The target was a DUF4123 domain-containing protein from Pedobacter.

Target sequence: MIELDYFFPTPGGADRVIQLIQFELQEPWRLVEGDKLLGNIAKLRGEWRQVLGESLPAALVSGAGTFIDRQHYHALPAEIMARWPKLIEQVVMRSDSEFMVVCSAQVSFRTFEQIFSKYVVSLLQDEWPVTFRVYNHNFSEDFIFRAKGKKRKDYYGASLRW

Starting minibinder: MSDEEYERERLEDRVEGMLVVLEVQFFQFMLELTEFEGFDPEEVRMLKKFFIRFIDIVKKEEDLEAKEEKLREGLSILRKAIEKLRKEKEESQ

Backbone model:
Amino acid sequence: MIELDYFFPTPGGADRVIQLIQFELQEPWRLVEGDKLLGNIAKLRGEWRQVLGESLPAALVSGAGTFIDRQHYHALPAEIMARWPKLIEQVVMRSDSEFMVVCSAQVSFRTFEQIFSKYVVSLLQDEWPVTFRVYNHNFSEDFIFRAKGKKRKDYYGASLRW
Amino acid sequence: MSDEEYERERLEDRVEGMLVVLEVQFFQFMLELTEFEGFDPEEVRMLKKFFIRFIDIVKKEEDLEAKEEKLREGLSILRKAIEKLRKEKEESQ
Repeated sequence: MIELDYFFPTPGGADRVIQLIQFELQEPWRLVEGDKLLGNIAKLRGEWRQVLGESLPAALVSGAGTFIDRQHYHALPAEIMARWPKLIEQVVMRSDSEFMVVCSAQVSFRTFEQIFSKYVVSLLQDEWPVTFRVYNHNFSEDFIFRAKGKKRKDYYGASLRW
Repeated sequence: MSDEEYERERLEDRVEGMLVVLEVQFFQFMLELTEFEGFDPEEVRMLKKFFIRFIDIVKKEEDLEAKEEKLREGLSILRKAIEKLRKEKEESQ
């Protein structure tokens, strides 16, 4: 679950405080003000759109969406998918330090373990430890890989290839 | 820890993993269905109800091996449904 506080500007000065909540990665984001659910938004074909709830101001939908796009840990599953689009079926962020990865049917799981463990560190931008729980397509095998994302320290190491 | 306890722990972890992935892929599927107008609305509604009920049944299953079996089947069905939806979207362009 990811929670963000978005300060939505209003005409006349006072910002509204909108909580942006994604329960699971790739689900629509809940917009909450106080204890009231205003609606849900998702990014569809490159545009942020409201998918549930009473019609919200377009500026709120687009502003909240832009704020979400800037969040690093929101981007990591997409970056992992983009790095190995034919080898990975799904990435799920369980927390800001724990991710699930499900391989596609057409990959050798042992080969994937070697590739993933060697190169995923290059996608980590912060120094916090991250745990990857990785499953083959039919969930008959798994491995756990713990990584520490510090690209500057790893710049001359195994995470970069020239 | 006995070999049987270790193997049961691994199975429990994989079963939980399958359930998480099933729910995520179901939400993704429903999102993509909302954007696509090429299917009969009644068929879409019935498919949605099927998966919602299926997930509820699986979550209540207490026999780990039965739960695993249901999840494997459900995930297979959902994956095929997602692939079919994406092919229909490409062909409608």

Every structure here was computed, and every verdict on binding is a prediction from a modelled interface, not a measurement.

The first variant made the binder swaps E23R, Q25Y and Q28Y in helix 1 and I52N in helix 2. Gln25 had hydrogen-bonded to target Glu89 and Gln28 had grazed target Gln90, while Glu23 and Ile52 had no lasting contacts. After these swaps, the predicted affinity was much higher, and the variant became the current lead. Tyr25 kept the hydrogen bond and also lay against target Glu89 and Gln90, while binder Arg14 gained contact with target Glu141. The other swaps added no contacts, so the broad ring at position 25 seemed the likeliest contributor, though it was not tested alone.

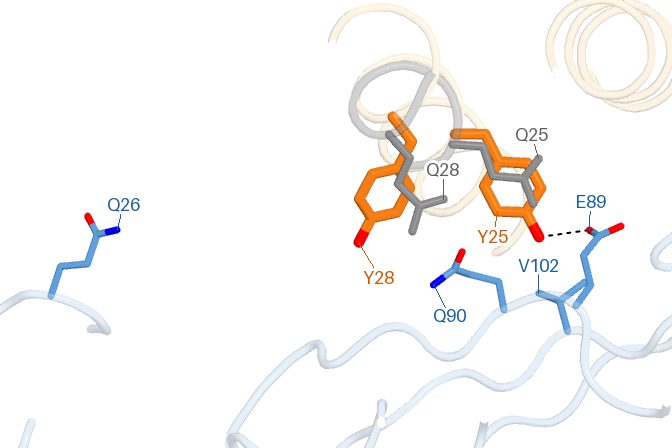
Q25Y and Q28Y near target Glu89 and Gln90, with old side chains gray, new ones orange and target residues blue. Each close-up shows one of several predicted models, with close polar atoms joined by dashes; the text follows the consensus of the predictions, so the two can differ.

Next came E16D, G17K, V20I and Y25N, all in helix 1. Glu16 had brushed target Arg94, Gly17 had sat near target Met100, Tyr135 and Phe139, Val20 had rested on target Arg94 and Met100, and Tyr25 had held target Glu89 and Gln90. With these swaps made, binding was predicted to be far poorer. No reliable docking emerged. A lysine may not have fitted where glycine let the helix approach closely, and asparagine gave up the ring at position 25.

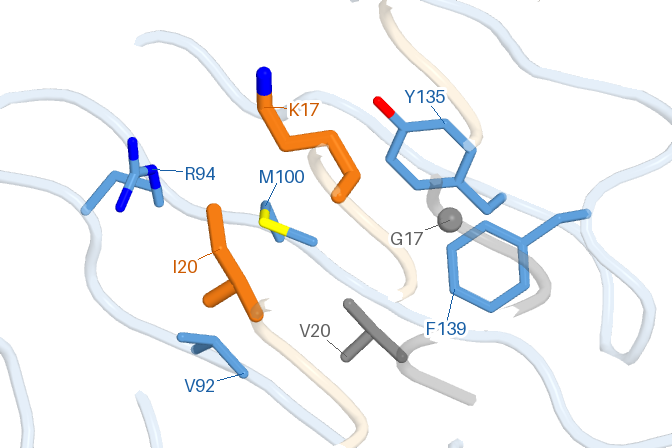
G17K and V20I beside target Arg94, Met100, Tyr135 and Phe139.

Another variant combined R10A and E16D with E68Y and R79D in helix 3. Arg10 had formed a salt bridge with target Asp142, and Arg79 had bridged to target Glu89 while bonding to the backbone of His137. Glu16 and Glu68 had only skimmed target Arg94 and Phe139, respectively. Taken together, the swaps appeared to strongly disfavor modelled binding. The binder found no convincing placement, plausibly because both salt bridges were removed and Asp79 would face another acid.

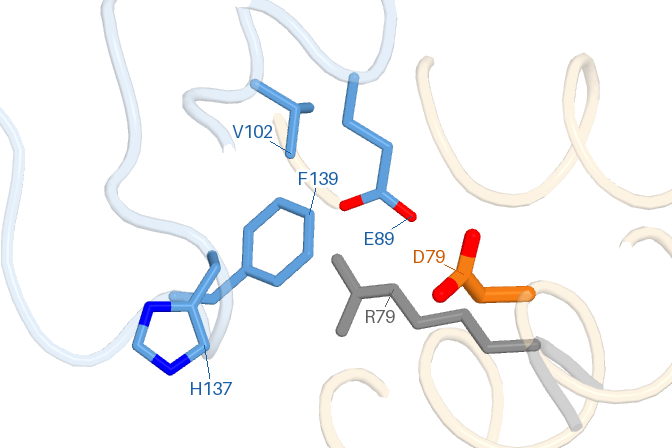
R79D with target Glu89, His137 and Phe139.

R10A was then paired with R14K, M18P and R79G. Arg10 and Arg79 had held their salt bridges, Met18 had leaned on target Phe139, and Arg14 had stretched across target Tyr135 and Phe139 through Asp142, pairing with that aspartate. My read of the prediction was a probable large loss in affinity. There was no trustworthy complex to inspect. Lysine offers fewer hydrogen bonds than arginine, and proline and glycine tend to destabilize helices, so both fold and interface may have suffered.

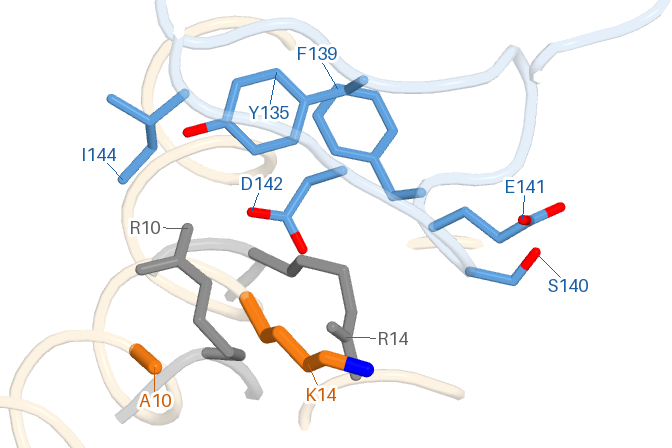
R14K and R10A, laid onto the earlier design's pose, near target Tyr135, Phe139, Asp142 and Ile144.

The following variant carried F27L, L31F, E68Y and K70M. Of the old residues, only Glu68 had reached the target, with a glancing touch on its Phe139. After these swaps, the computed affinity was higher, and this became the current lead. Phe31 settled against target Phe23, Arg30, Val32 and Leu37, while Tyr68 lay on target Phe139 and bonded to the backbone of Asn138. Both rings probably helped by covering nonpolar surface.

The binder also shifted, which made credit harder to assign. Its Arg23 now paired with target Glu3 and bonded to Gln19, and its Arg14 moved a backbone hydrogen bond from target Phe139 to Ser140. Binder Val24 left target Val92, and binder Arg72 lost its bond to target Asn138.

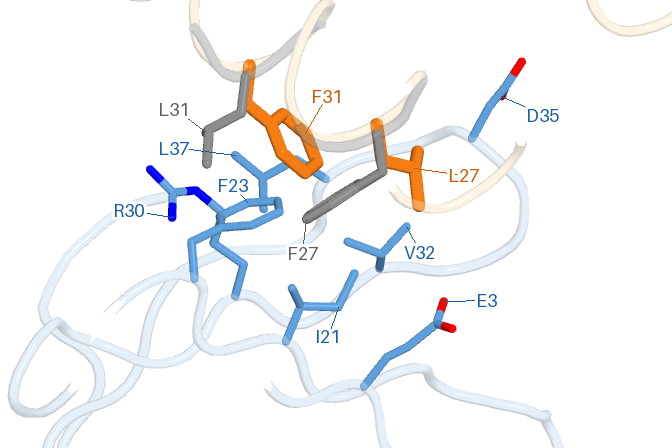
L31F and F27L, with the old binder laid onto the new pose, near target Ile21, Phe23, Arg30, Val32 and Leu37.

On that background came D13Y, V20L, L75M and R79N. Asp13 had lightly touched target Arg133 and Tyr135, Val20 had met target Arg94 and Met100, Leu75 had pressed on target Phe139, and Arg79 had gripped target Glu89 and His137. With this set in place, binding was expected to be much poorer. Tyr13 gained packing on target Arg133 and Ile144, and Leu20 reached target Val92. However, Met75 scarcely met the target, Asn79 let go, and binder Tyr25 lost target Glu89. The added packing apparently could not make up for loosening helix 3.

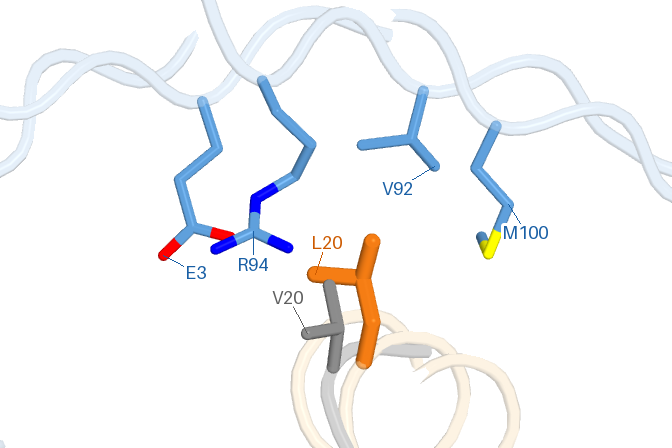
V20L among target Val92, Arg94 and Met100.

D13S, E35D, L75I and R79K revisited three of those positions and added Glu35, which had formed a salt bridge with target Arg30. As a group, they appeared to weigh heavily against predicted binding. Ser13 bonded to target Tyr135, and Lys79 still paired with target Glu89 but lost His137. Ile75 only grazed target Phe139, Asp35 made no lasting contact, and binder Tyr25 lost its packing. Preserving charge or hydrophobicity was seemingly not enough when reach and shape changed.

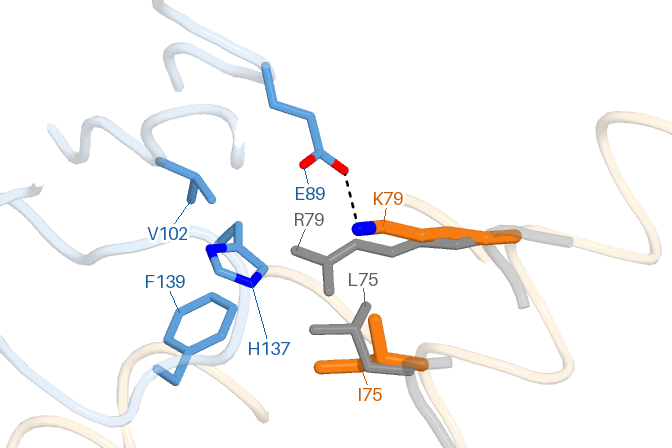
R79K and L75I beside target Glu89, His137 and Phe139.

The next swaps were R14Y, Y28E, F31Y and R72E. Arg14 had spanned the target loop leading to Asp142, Tyr28 and Phe31 had shared target Phe23, and Arg72 had just reached target Asn138. I read the computed result as a probable steep drop in affinity. No dependable binding mode was found. Losing the Arg14 salt bridge was one plausible cause, as was adding acids to a binder that faced several target carboxylates.

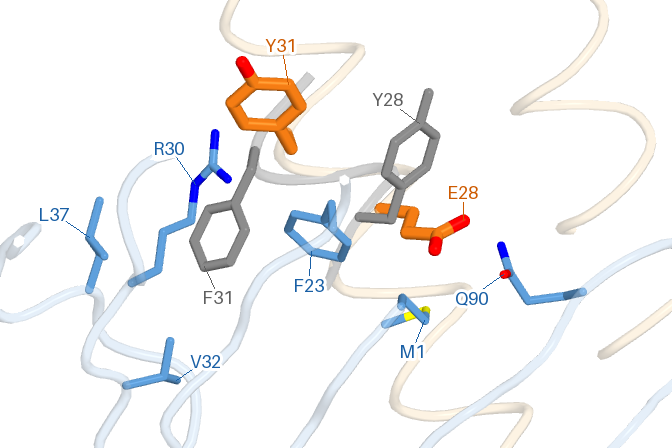
F31Y and Y28E, laid onto the earlier design's pose, near target Phe23, Arg30, Val32 and Leu37.

R14Y was also tried with V20A, V24P and L75F. Besides the loop contacts of Arg14, Val20 had touched target Arg94 and Met100, Val24 target Met1 and Glu3, and Leu75 target Phe139. After these swaps, the predicted affinity was far lower. The binder's position was left unresolved. The missing arginine may again have mattered, and a proline in the middle of helix 1 could have distorted the main binding surface.

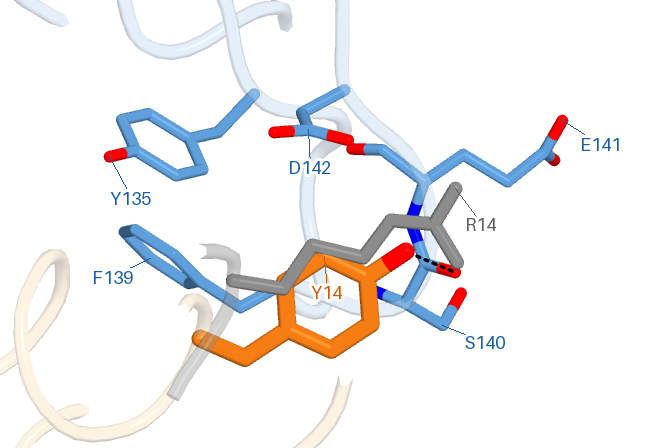
R14Y with target Tyr135 and Phe139 through Asp142.

A further variant held R10N, D13W, R14I and R23L. Arg10 and Arg14 had both paired with target Asp142, Asp13 had skimmed target Arg133 and Tyr135, and Arg23 had engaged target Glu3, Gln19 and the Gly34 backbone. With these changes made, modelled binding was likely to be far poorer. No credible complex formed, perhaps because none of the residues replacing the arginines could pair with the target's acids.

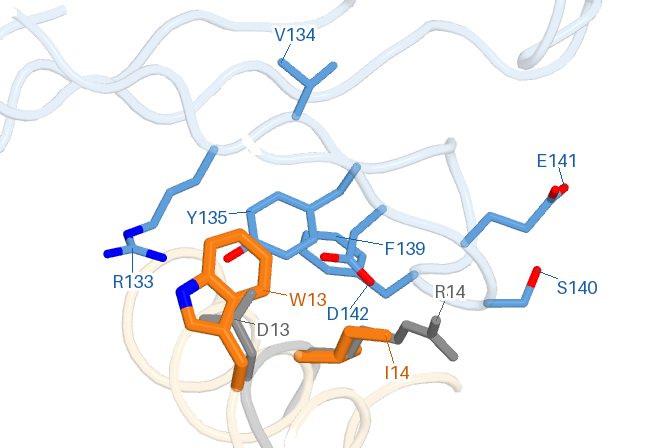
D13W and R14I, laid onto the earlier design's pose, near target Arg133, Tyr135, Phe139 and Asp142.

Then came D13E and Y28R, with K48N and D56E in helix 2. Asp13 had made only its faint contacts, Tyr28 had rested on target Phe23, Lys48 had bonded to the backbone of target Asp35, and Asp56 had no steady partner. Taken as a set, the swaps appeared binding-neutral in the prediction, and the current lead stayed. The longer Glu13 paired with target Arg133 and bonded to Tyr135, but also approached the like-charged target Asp142. Arg28 stayed on target Phe23, bonded to its backbone and paired with target Glu24, while Asn48 lost the backbone bond. Gains and costs may have cancelled.

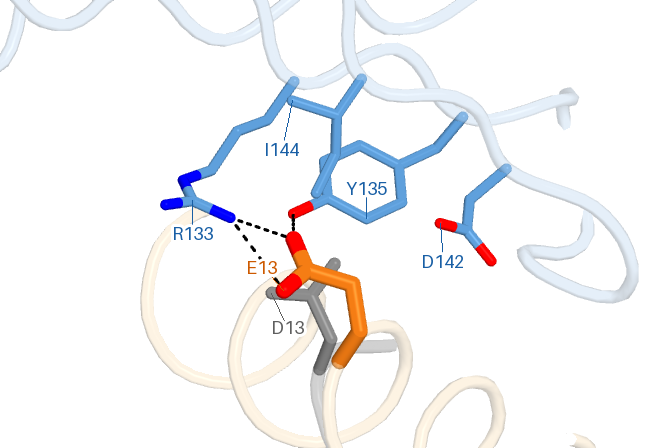
D13E near target Arg133, Tyr135 and Asp142.

D13E and Y28R recurred alongside V20I and K48Y, where Val20 had met target Arg94 and Met100 and Lys48 had held target Asp35. My read was probably no real difference in predicted affinity, and the swaps were not carried forward. Glu13 and Arg28 repeated their new contacts, Ile20 kept the partners of valine, and Tyr48 lay against target Asp35. Extra salt bridges again brought no net benefit, possibly because charged groups must shed water to pair.

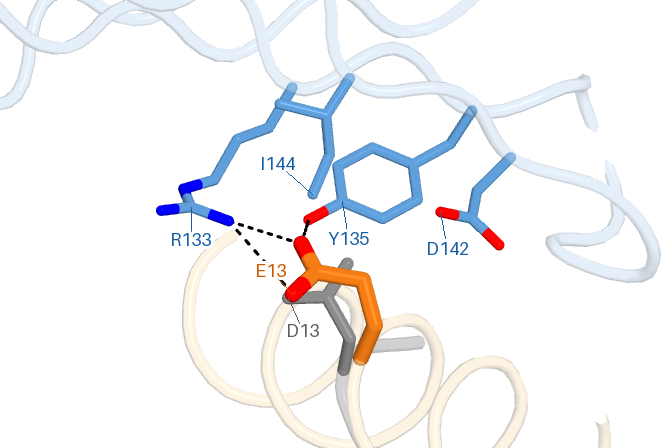
D13E with target Arg133, Tyr135, Asp142 and Ile144.

Another variant introduced R23E, E35D, R72M and R79F. Arg23, Glu35 and Arg79 had formed salt bridges with target Glu3, Arg30 and Glu89, respectively, and Arg72 had brushed target Asn138. After these swaps, the expected affinity was much lower. The binder could not be placed with confidence. Its Glu23 would probably repel target Glu3, and its Phe79 could supply neither the charge nor the hydrogen bond of arginine.

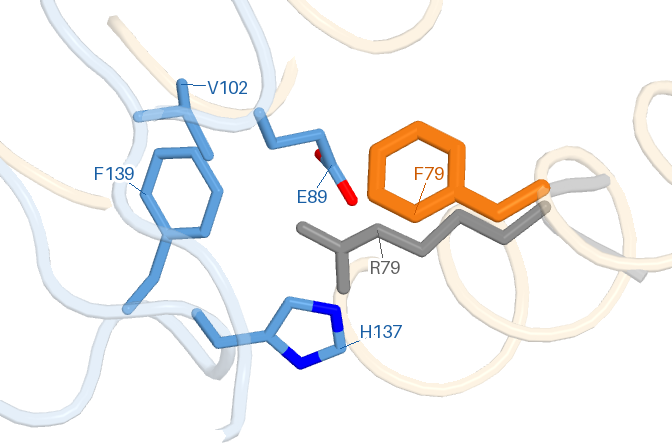
R79F, laid onto the earlier design's pose, near target Glu89, His137 and Phe139.

R10L, D13N, Y25V and Y28K followed. Arg10 had paired with target Asp142, Asp13 had grazed target Arg133 and Tyr135, Tyr25 had covered target Glu89 and Gln90, and Tyr28 had met target Phe23. With these swaps made, binding was predicted to be much poorer. Asn13 formed a backbone hydrogen bond with target Tyr135, and Lys28 kept target Phe23 while pairing with Glu24. Leu10 and Val25 hardly reached the target, and binder Arg14 lost some packing. Since positions 13 and 28 had tolerated other changes, positions 10 and 25 seemed likelier sources of the loss.

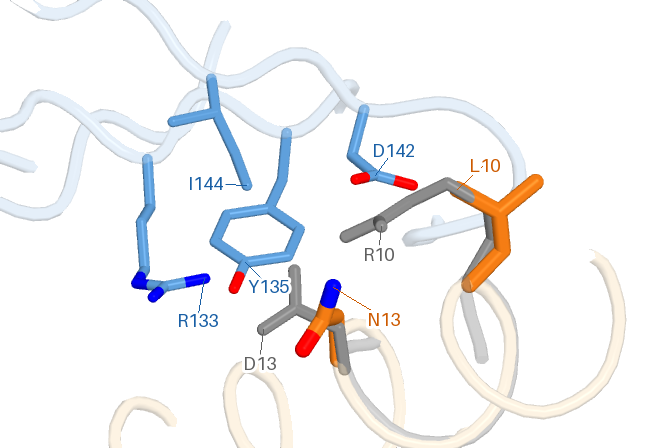
D13N and R10L beside target Arg133, Tyr135, Asp142 and Ile144.

The next variant carried D13K, Y25F, L27F and E35D. Asp13 had sat near target Arg133, Tyr25 had bonded to target Glu89, Leu27 had skimmed target Ile21 and Phe23, and Glu35 had paired with target Arg30. Together, the swaps appeared to sharply disfavor computed binding. Phe25 still packed but lacked the hydroxyl for the hydrogen bond, Lys13 pressed against the positive target Arg133, Phe27 grazed target Gln26 and Pro28, and Asp35 lost the salt bridge. The binder shifted, and its Arg23 parted from target Glu3 and Gln19. Repulsion and lost polar contacts probably compounded each other.

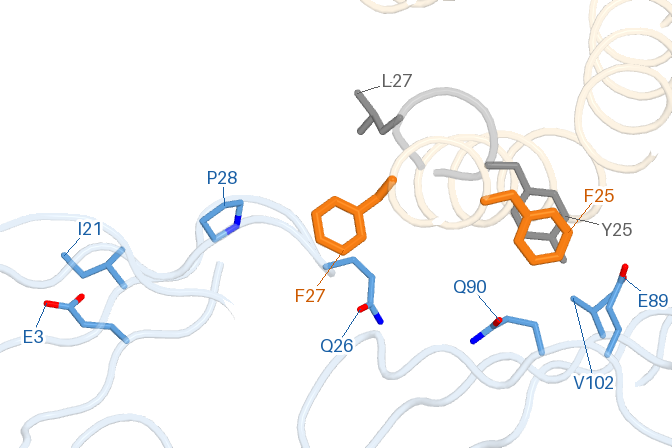
Y25F and L27F near target Ile21, Gln26, Pro28, Glu89 and Gln90.

R14Y, R23Y, E35Y and N52Y placed tyrosines at polar sites. Arg14, Arg23 and Glu35 had paired with target Asp142, Glu3 and Arg30, respectively, and Asn52 had bonded to target Asp35. My read of the model was a probable large loss in affinity. No well-defined complex emerged. Tyrosine presumably could not stand in where the target offered a charged partner.

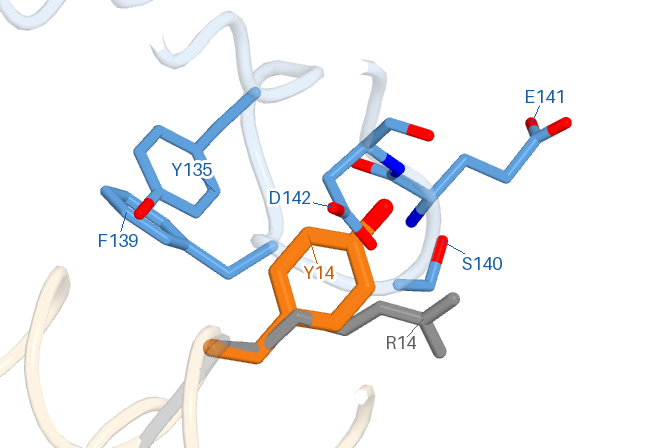
R14Y beside target Tyr135, Phe139, Ser140, Glu141 and Asp142.

The best design overall carried E23R, Q25Y, Q28Y and I52N together with F27L, L31F, E68Y and K70M. It had a confidently modelled interface and was predicted to bind far better than the start.

Final sequence: MSDEEYERERLEDRVEGMLVVLRVYFLYFMFELTEFEGFDPEEVRMLKKFFNRFIDIVKKEEDLEAKYEMLREGLSILRKAIEKLRKEKEESQ

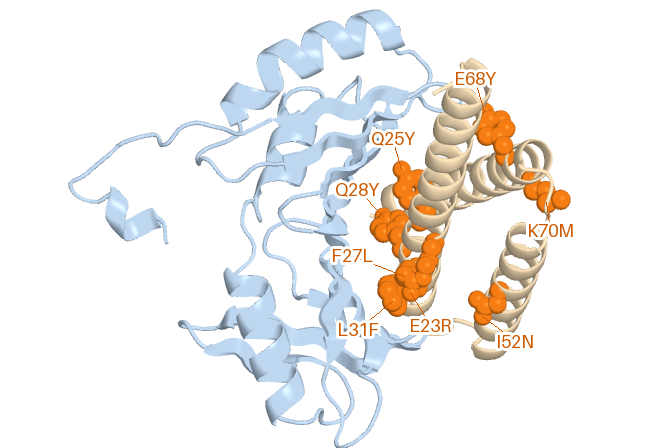
The whole final complex, with the target pale blue, the binder pale orange and side chains that differ from the start as orange spheres.

The predictions favored a binder that met this target's acids with arginines: positions 10 and 14 at target Asp142, position 23 at target Glu3, and position 79 at target Glu89 and His137. They also favored binder Tyr25 for both packing and hydrogen bonding at target Glu89, binder Phe31 on the patch around target Phe23, and a glutamate at position 35 long enough to reach target Arg30. Binder Met18, Val21, Tyr68 and Leu75 supplied nonpolar cover for target Phe139, and a branched aliphatic residue at position 20 suited target Arg94 and Met100. Positions 13, 28 and 48 allowed some variation.

Because swaps always came in groups, these preferences remained inferences. The predictions argued against replacing the anchoring arginines, shortening side chains in salt bridges, crowding binder Gly17 or putting proline in helix 1.